Scientist: The target is a bacterial ferredoxin, with this sequence: MDNDPFQSLVKKLKIKPGVKHIFLCADQRRAKCCSYEDGMKSWDYLKNRTAELVREEKINVLRTKANCLRFCFKGPIIVIYPDAVWYHSCTPVVIEKILERHIKQGKVVKEYEINLRFLGKK

The starting nanobody, numbered sequentially along its chain, is: QVQLQESGGGLVQPGGSLRLSCAASGDTSRVKYVGWYRQAPGHQRELVAVKFTGGSADYTESVKGRFTISRDNARKMVYLQMNSLKPEDTAVYYCNAMSYYYGGGGSETYRYWGQGTQVTVSS

Here is the predicted structure of the unmutated complex.
Amino acid sequence: MDNDPFQSLVKKLKIKPGVKHIFLCADQRRAKCCSYEDGMKSWDYLKNRTAELVREEKINVLRTKANCLRFCFKGPIIVIYPDAVWYHSCTPVVIEKILERHIKQGKVVKEYEINLRFLGKK
Amino acid sequence: QVQLQESGGGLVQPGGSLRLSCAASGDTSRVKYVGWYRQAPGHQRELVAVKFTGGSADYTESVKGRFTISRDNARKMVYLQMNSLKPEDTAVYYCNAMSYYYGGGGSETYRYWGQGTQVTVSS
């Protein structure tokens, strides 16, 4: 058992196949999908709530602030991997729904899901 | 720590109004968010409204335009003004506060809850 820094970080972050990772667009200087202020409010809410979920409820979930997810419309935008589900209008209330339903129960929050089909029946 | 006590619930007819109050005590200087959740029988507790200290509020879609969250820091009070009430608003309403603390090991976030107040909307 050596002190491999990679193994230490993997243990600290509890990284394993299937762990859900939430990416939120925020902290961009140009207001594309939402204002800087709105994006940072949503990021702050997400960061604090996921930290509490991990600490108090032992729910393993990762989060990352992405300056831009290249989906610059009806933000803040969230994508969750490995599920590959995209959400629009991710205000703090919407983030709470995503955490409670999608993260805790595996149920996509359909009312804010971005439909990835753009051409007819796809 | 923060302690919360709700009041102002009751029975009201559809279309009526109620104002819920939440008295906060303890160390409220680090409260970052205040909010209201509600829970109807057989349903999960849901966030209805949240307000950042010094910032705007956010509401679940079903109450936008009807409910208003506000905070009086001097009196350590949080309010939820509920107008145009509908039967589907019937629930126990919980006041909620989230505090943010910096410790030697890093930042920590704690949520505090009241005991709830019943709101019943029926004719």

Colleague: The structures and outcomes here are predictions from a structural model, plausible but untested by experiment.

Scientist: What do the nanobody mutations Y33N in CDR1 and Y100M in CDR3 do?

Colleague: They are computed to be strongly unfavorable. In the parent, Y33 lies against target Y45 and hydrogen-bonds to target D44, N48 and nearby backbone, while Y100 rests on target N48. The variant has no reliable placement, perhaps because both aromatic rings are gone.

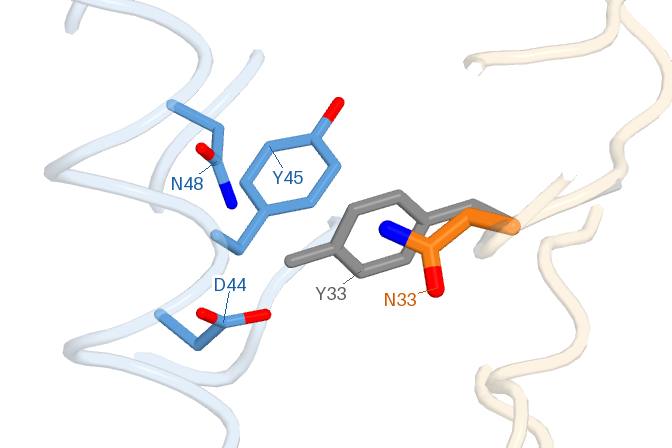
Y33N overlaid on the parent's pose near target D44, Y45 and N48, with the old side chain gray, the new one orange and target residues blue. Dashes in these pictures mark polar contacts in a single prediction; the text counts only contacts that most of the models share.

Scientist: What about Y33K, F52L, D58T and R111Y together?

Colleague: Binding is far less likely, by the model. Besides Y33, this replaces CDR2's F52, which touches target K41 and P92; D58, which hydrogen-bonds to target T91 and the V93 backbone; and CDR3's R111, which forms a salt bridge with target E52. No clear pose emerges, and no single mutation can be blamed.

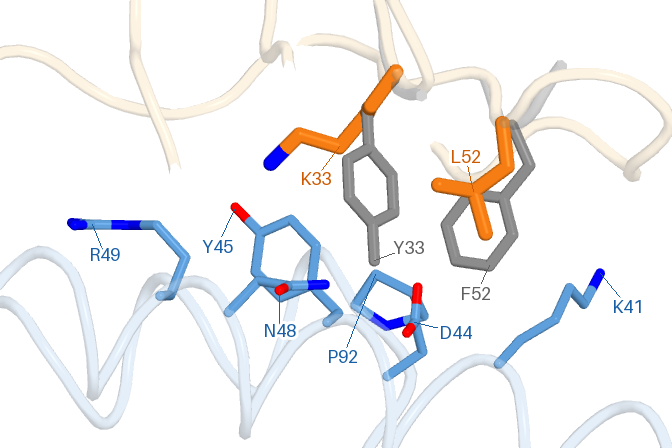
Y33K and F52L overlaid on the parent's pose near target K41, Y45 and P92.

Scientist: And Y33W with R111H?

Colleague: That pair is computed to be unfavorable, and its placement is uncertain. Tryptophan lacks the tyrosine hydroxyl, and a shorter, mostly neutral histidine would be unlikely to keep the salt bridge to target E52.

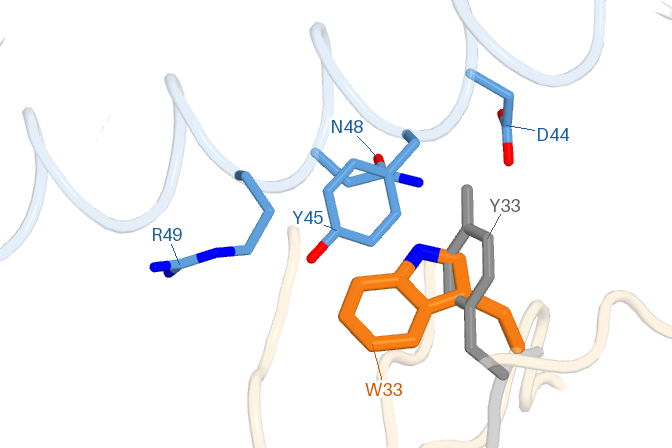
Y33W beside target D44, Y45 and N48.

Scientist: How do M98L and T109I fare in CDR3?

Colleague: The model makes this variant much less likely to bind. The parent's M98 leans on target Y45, and T109 hydrogen-bonds to target N48. Isoleucine's side chain cannot make that bond, which may help explain why the pose is unresolved.

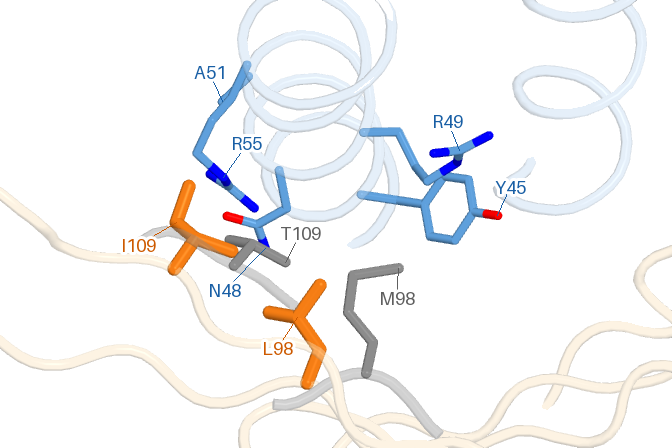
T109I and M98L near target Y45, N48 and R55.

Scientist: Suppose we make K32L in CDR1 and S99I in CDR3?

Colleague: The computed effect is very unfavorable. Leucine removes the charge behind K32's salt bridge with target D44, while S99 has no lasting target contact to lose. Without a dependable pose, the lost charge is only a suspect.

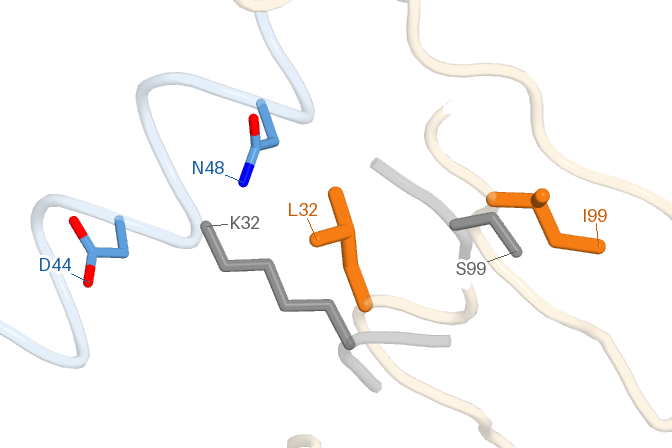
K32L and S99I near target D44 and N48.

Scientist: What happens with F52L and A57P in CDR2?

Colleague: This variant is more likely to bind, by the model, and becomes the parent. Leucine gives up the ring's contacts with target K41 and P92, and position 57 stays off the target. Nanobody D58 trades target T91 for a salt bridge with K41, and framework E46 pairs with target K97. Proline may stiffen the loop, but the two effects aren't separated.

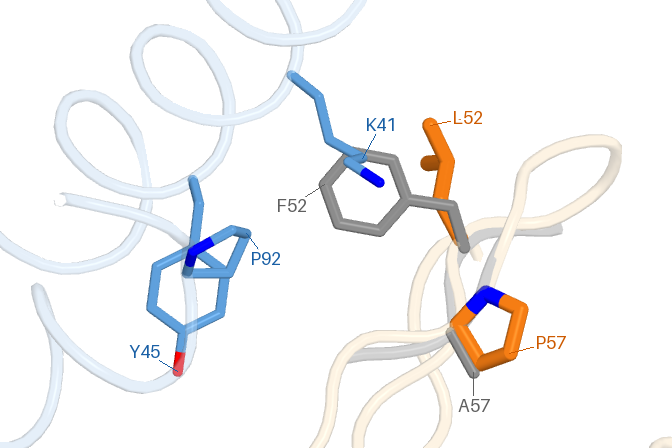
F52L and A57P near target K41, Y45 and P92.

Scientist: Then what of L52F, D58S, Y100F and Y110N?

Colleague: They are computed to be highly unfavorable. F52 regains target K41 and P92, but S58 loses the K41 salt bridge and only grazes the surface. F100 loses the hydrogen bond to target N48, and N110 lets go of target R55. Restored ring contacts apparently cannot offset those losses.

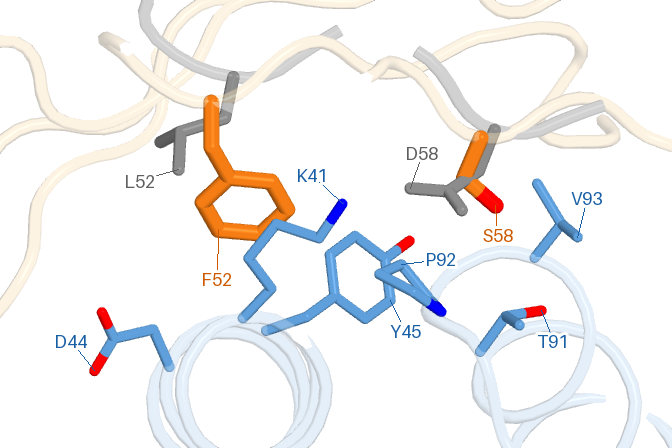
D58S and L52F near target K41, T91, P92 and V93.

Scientist: How about S56R, D58G, Y100F and T109I?

Colleague: By the model, binding becomes far less likely, with no settled pose. The parent's S56 and D58 hold target K41, while Y100 and T109 hydrogen-bond to target N48. The mutations strip polar groups from both patches and put a positive arginine near the lysine.

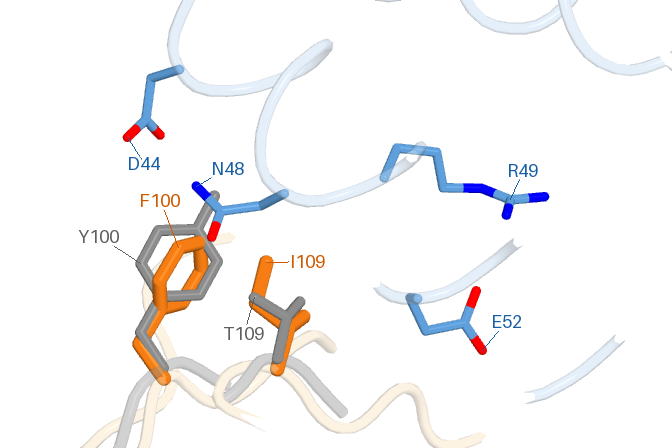
T109I and Y100F overlaid on the parent's pose near target N48 and E52.

Scientist: What does D58L do with Y100A?

Colleague: The combination is computed to be strongly unfavorable, and the model cannot place it reliably. Leucine cannot pair with the charge on target K41, and alanine cannot replace tyrosine's hydrogen bond to target N48.

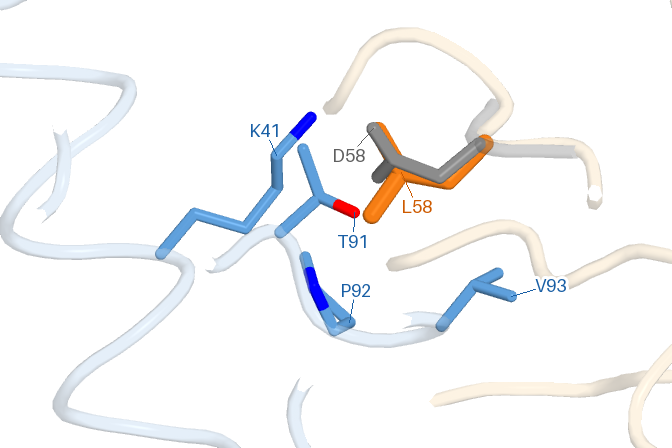
D58L overlaid on the parent's pose near target K41, T91, P92 and V93.

Scientist: And M98W with T109N?

Colleague: That variant is less likely to bind, by the model. W98 spreads from target Y45 onto N48 and R49, but N109 lacks threonine's hydrogen bond to N48 and its contact with target E52. Framework Y37 also loses a hydrogen bond to target E96. The bulky ring may displace its neighbors.

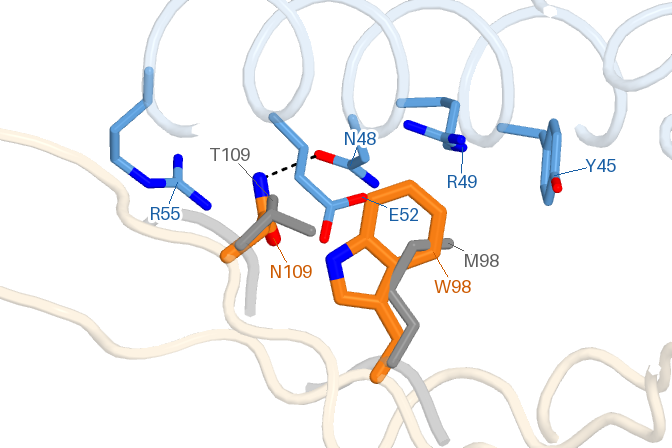
T109N and M98W near target Y45, N48, R49 and E52.

Scientist: What if D58L comes with Y100T?

Colleague: It is computed to be very unfavorable, with no trustworthy pose. Threonine has a hydroxyl but may be too short to reach target N48, and leucine again forfeits the salt bridge to target K41.

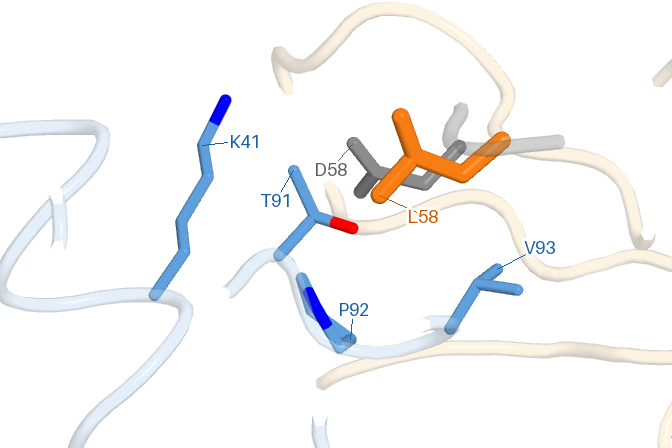
D58L beside target K41, T91, P92 and V93.

Scientist: What comes of Y33F and S56T?

Colleague: The pair is computed to be favorable and is carried forward. In this parent, Y33 simply rests against target Y45, so its hydroxyl seems dispensable; F33 keeps that contact and adds target D44. T56 preserves serine's hydrogen bonds to target K41. Nanobody D58 leaves K41 and hydrogen-bonds to target T91 and the V93 backbone.

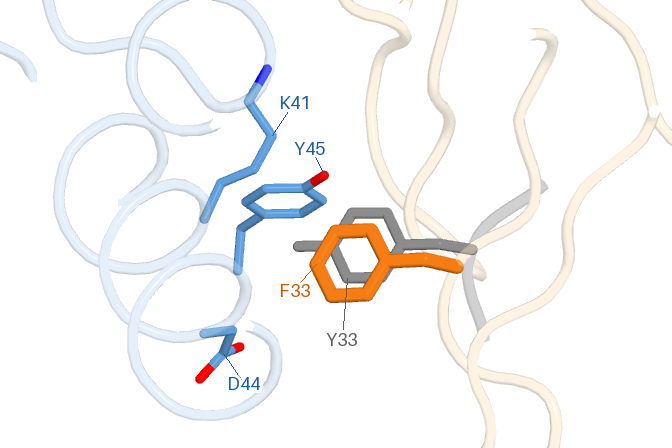
Y33F beside target K41, D44 and Y45.

Scientist: How do R30N, G55A, Y100R and T109N fare?

Colleague: Together they make binding more likely, by the model, giving a new parent. N30 stays off the target, while A55's methyl meets target K41. R100 hydrogen-bonds to target N48 despite the like charge of nearby K47. N109 also bonds to N48 and touches target A51 and E52. Nanobody L47 and V50 close onto target Y45 as M98 leaves it. The credit can't be divided.

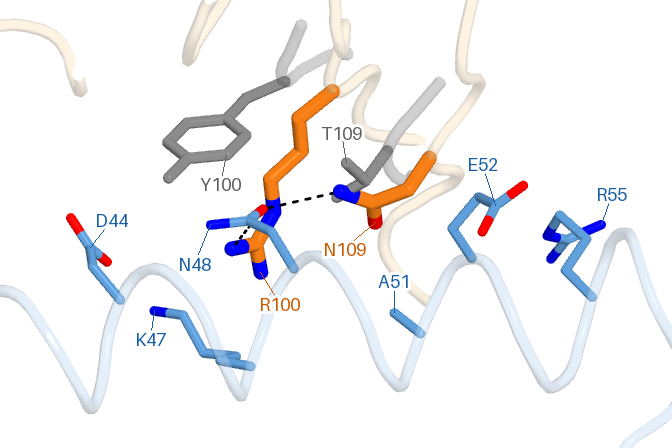
T109N and Y100R near target K47, N48, A51 and E52.

Scientist: What about N109S and Y110I?

Colleague: The computed effect is about neutral, so the parent stays. S109 keeps the hydrogen bond to target N48 and adds a backbone bond to target R55. I110 loses tyrosine's contact with target E56 and just brushes R55. Gains and losses may cancel.

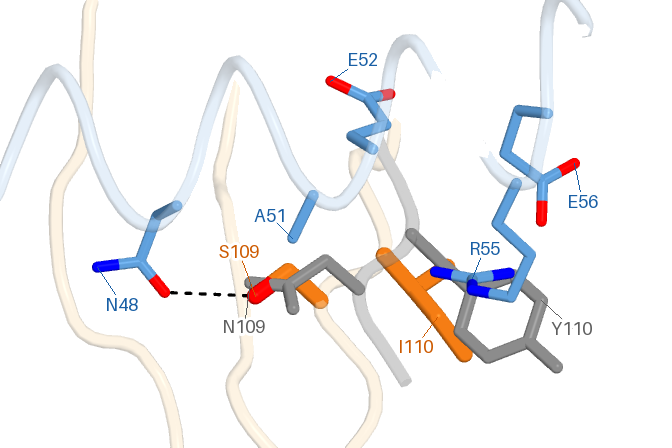
N109S and Y110I near target N48, R55 and E56.

Scientist: And F33W, L52F, G106Y and N109S?

Colleague: The model rates this variant less likely to bind. W33 keeps target Y45, F52 adds target P92, S109 still bonds to target N48, and CDR3's Y106 makes no lasting contact. Nanobody V50 loses target Y45, M98 loses E52 and E108 loses R55. Larger rings may shift the fit, though the contacts don't settle the cause.

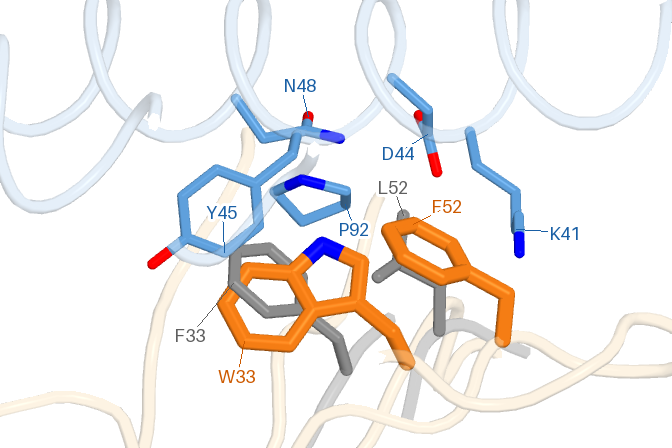
L52F and F33W near target K41, D44, Y45 and P92.

Scientist: What do T56I and D58V do?

Colleague: They are computed to be heavily unfavorable, leaving the pose undetermined. Nonpolar side chains cannot reproduce T56's side-chain hydrogen bond to target K41, or D58's bonds to target T91 and the V93 backbone.

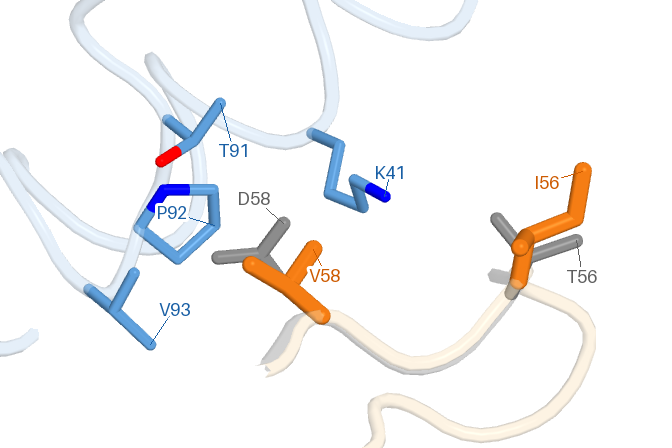
D58V and T56I overlaid on the parent's pose near target K41, T91 and V93.

Scientist: And L52A with D58Q?

Colleague: Binding is much less likely, by the model, and no convincing pose appears. Alanine probably cannot fill L52's place against target K41, D44 and Y45. Glutamine is polar, but longer than aspartate and uncharged, so it may fit poorly beside target T91.

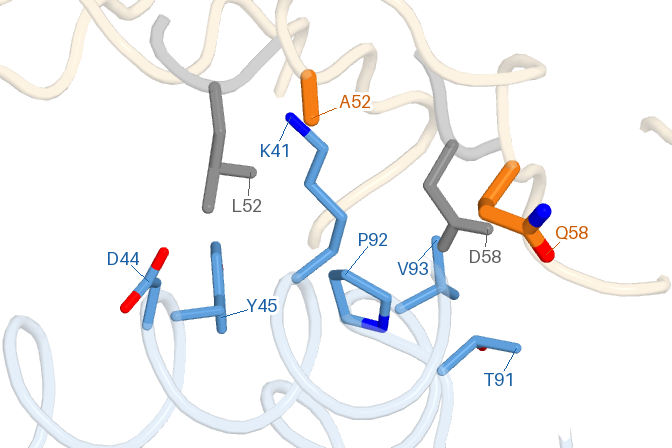
D58Q and L52A near target K41, Y45, T91 and V93.

Scientist: Which design comes out best overall?

Colleague: The one carrying R30N, Y33F, F52L, G55A, S56T, A57P, Y100R and T109N. It is far more likely to bind than the start, by the model, though its interface is predicted with only moderate confidence.

Its sequence is: QVQLQESGGGLVQPGGSLRLSCAASGDTSNVKFVGWYRQAPGHQRELVAVKLTGATPDYTESVKGRFTISRDNARKMVYLQMNSLKPEDTAVYYCNAMSRYYGGGGSENYRYWGQGTQVTVSS

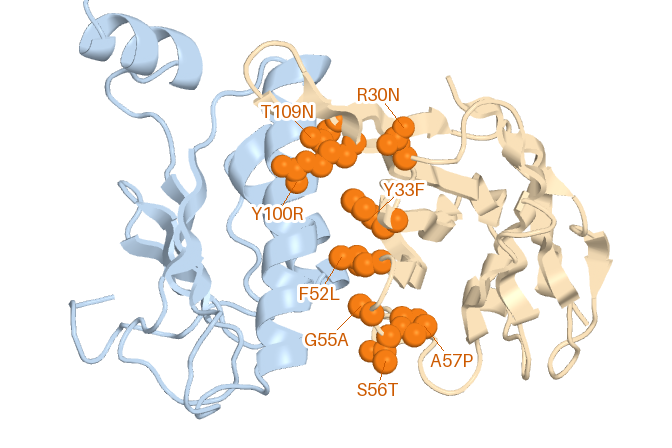
The final complex, with the target pale blue, the nanobody pale orange and side chains that differ from the start as orange spheres.

Scientist: So what does this target want from a binder?

Colleague: The predictions favor moderately sized nonpolar side chains around target Y45, supplied by nanobody F33, L47, V50 and L52. They favor a small hydroxyl side chain at 56 for target K41, and aspartate at 58 for K41 or for T91 and the V93 backbone. Target N48 suits hydrogen-bonding partners, such as nanobody R100 and asparagine or serine at 109. The preferred design also pairs its R111 with target E52 and its E108 with target R55, while framework Y37 and Q44 hydrogen-bond to target E96 and Q105.

The predictions argue against replacing D58, putting isoleucine at 56 or 109, or putting tryptophan at 33 or 98. Those mutations always come with others, so each warning is an inference. Broadly, the model prefers close packing around target Y45 with the surrounding polar contacts preserved.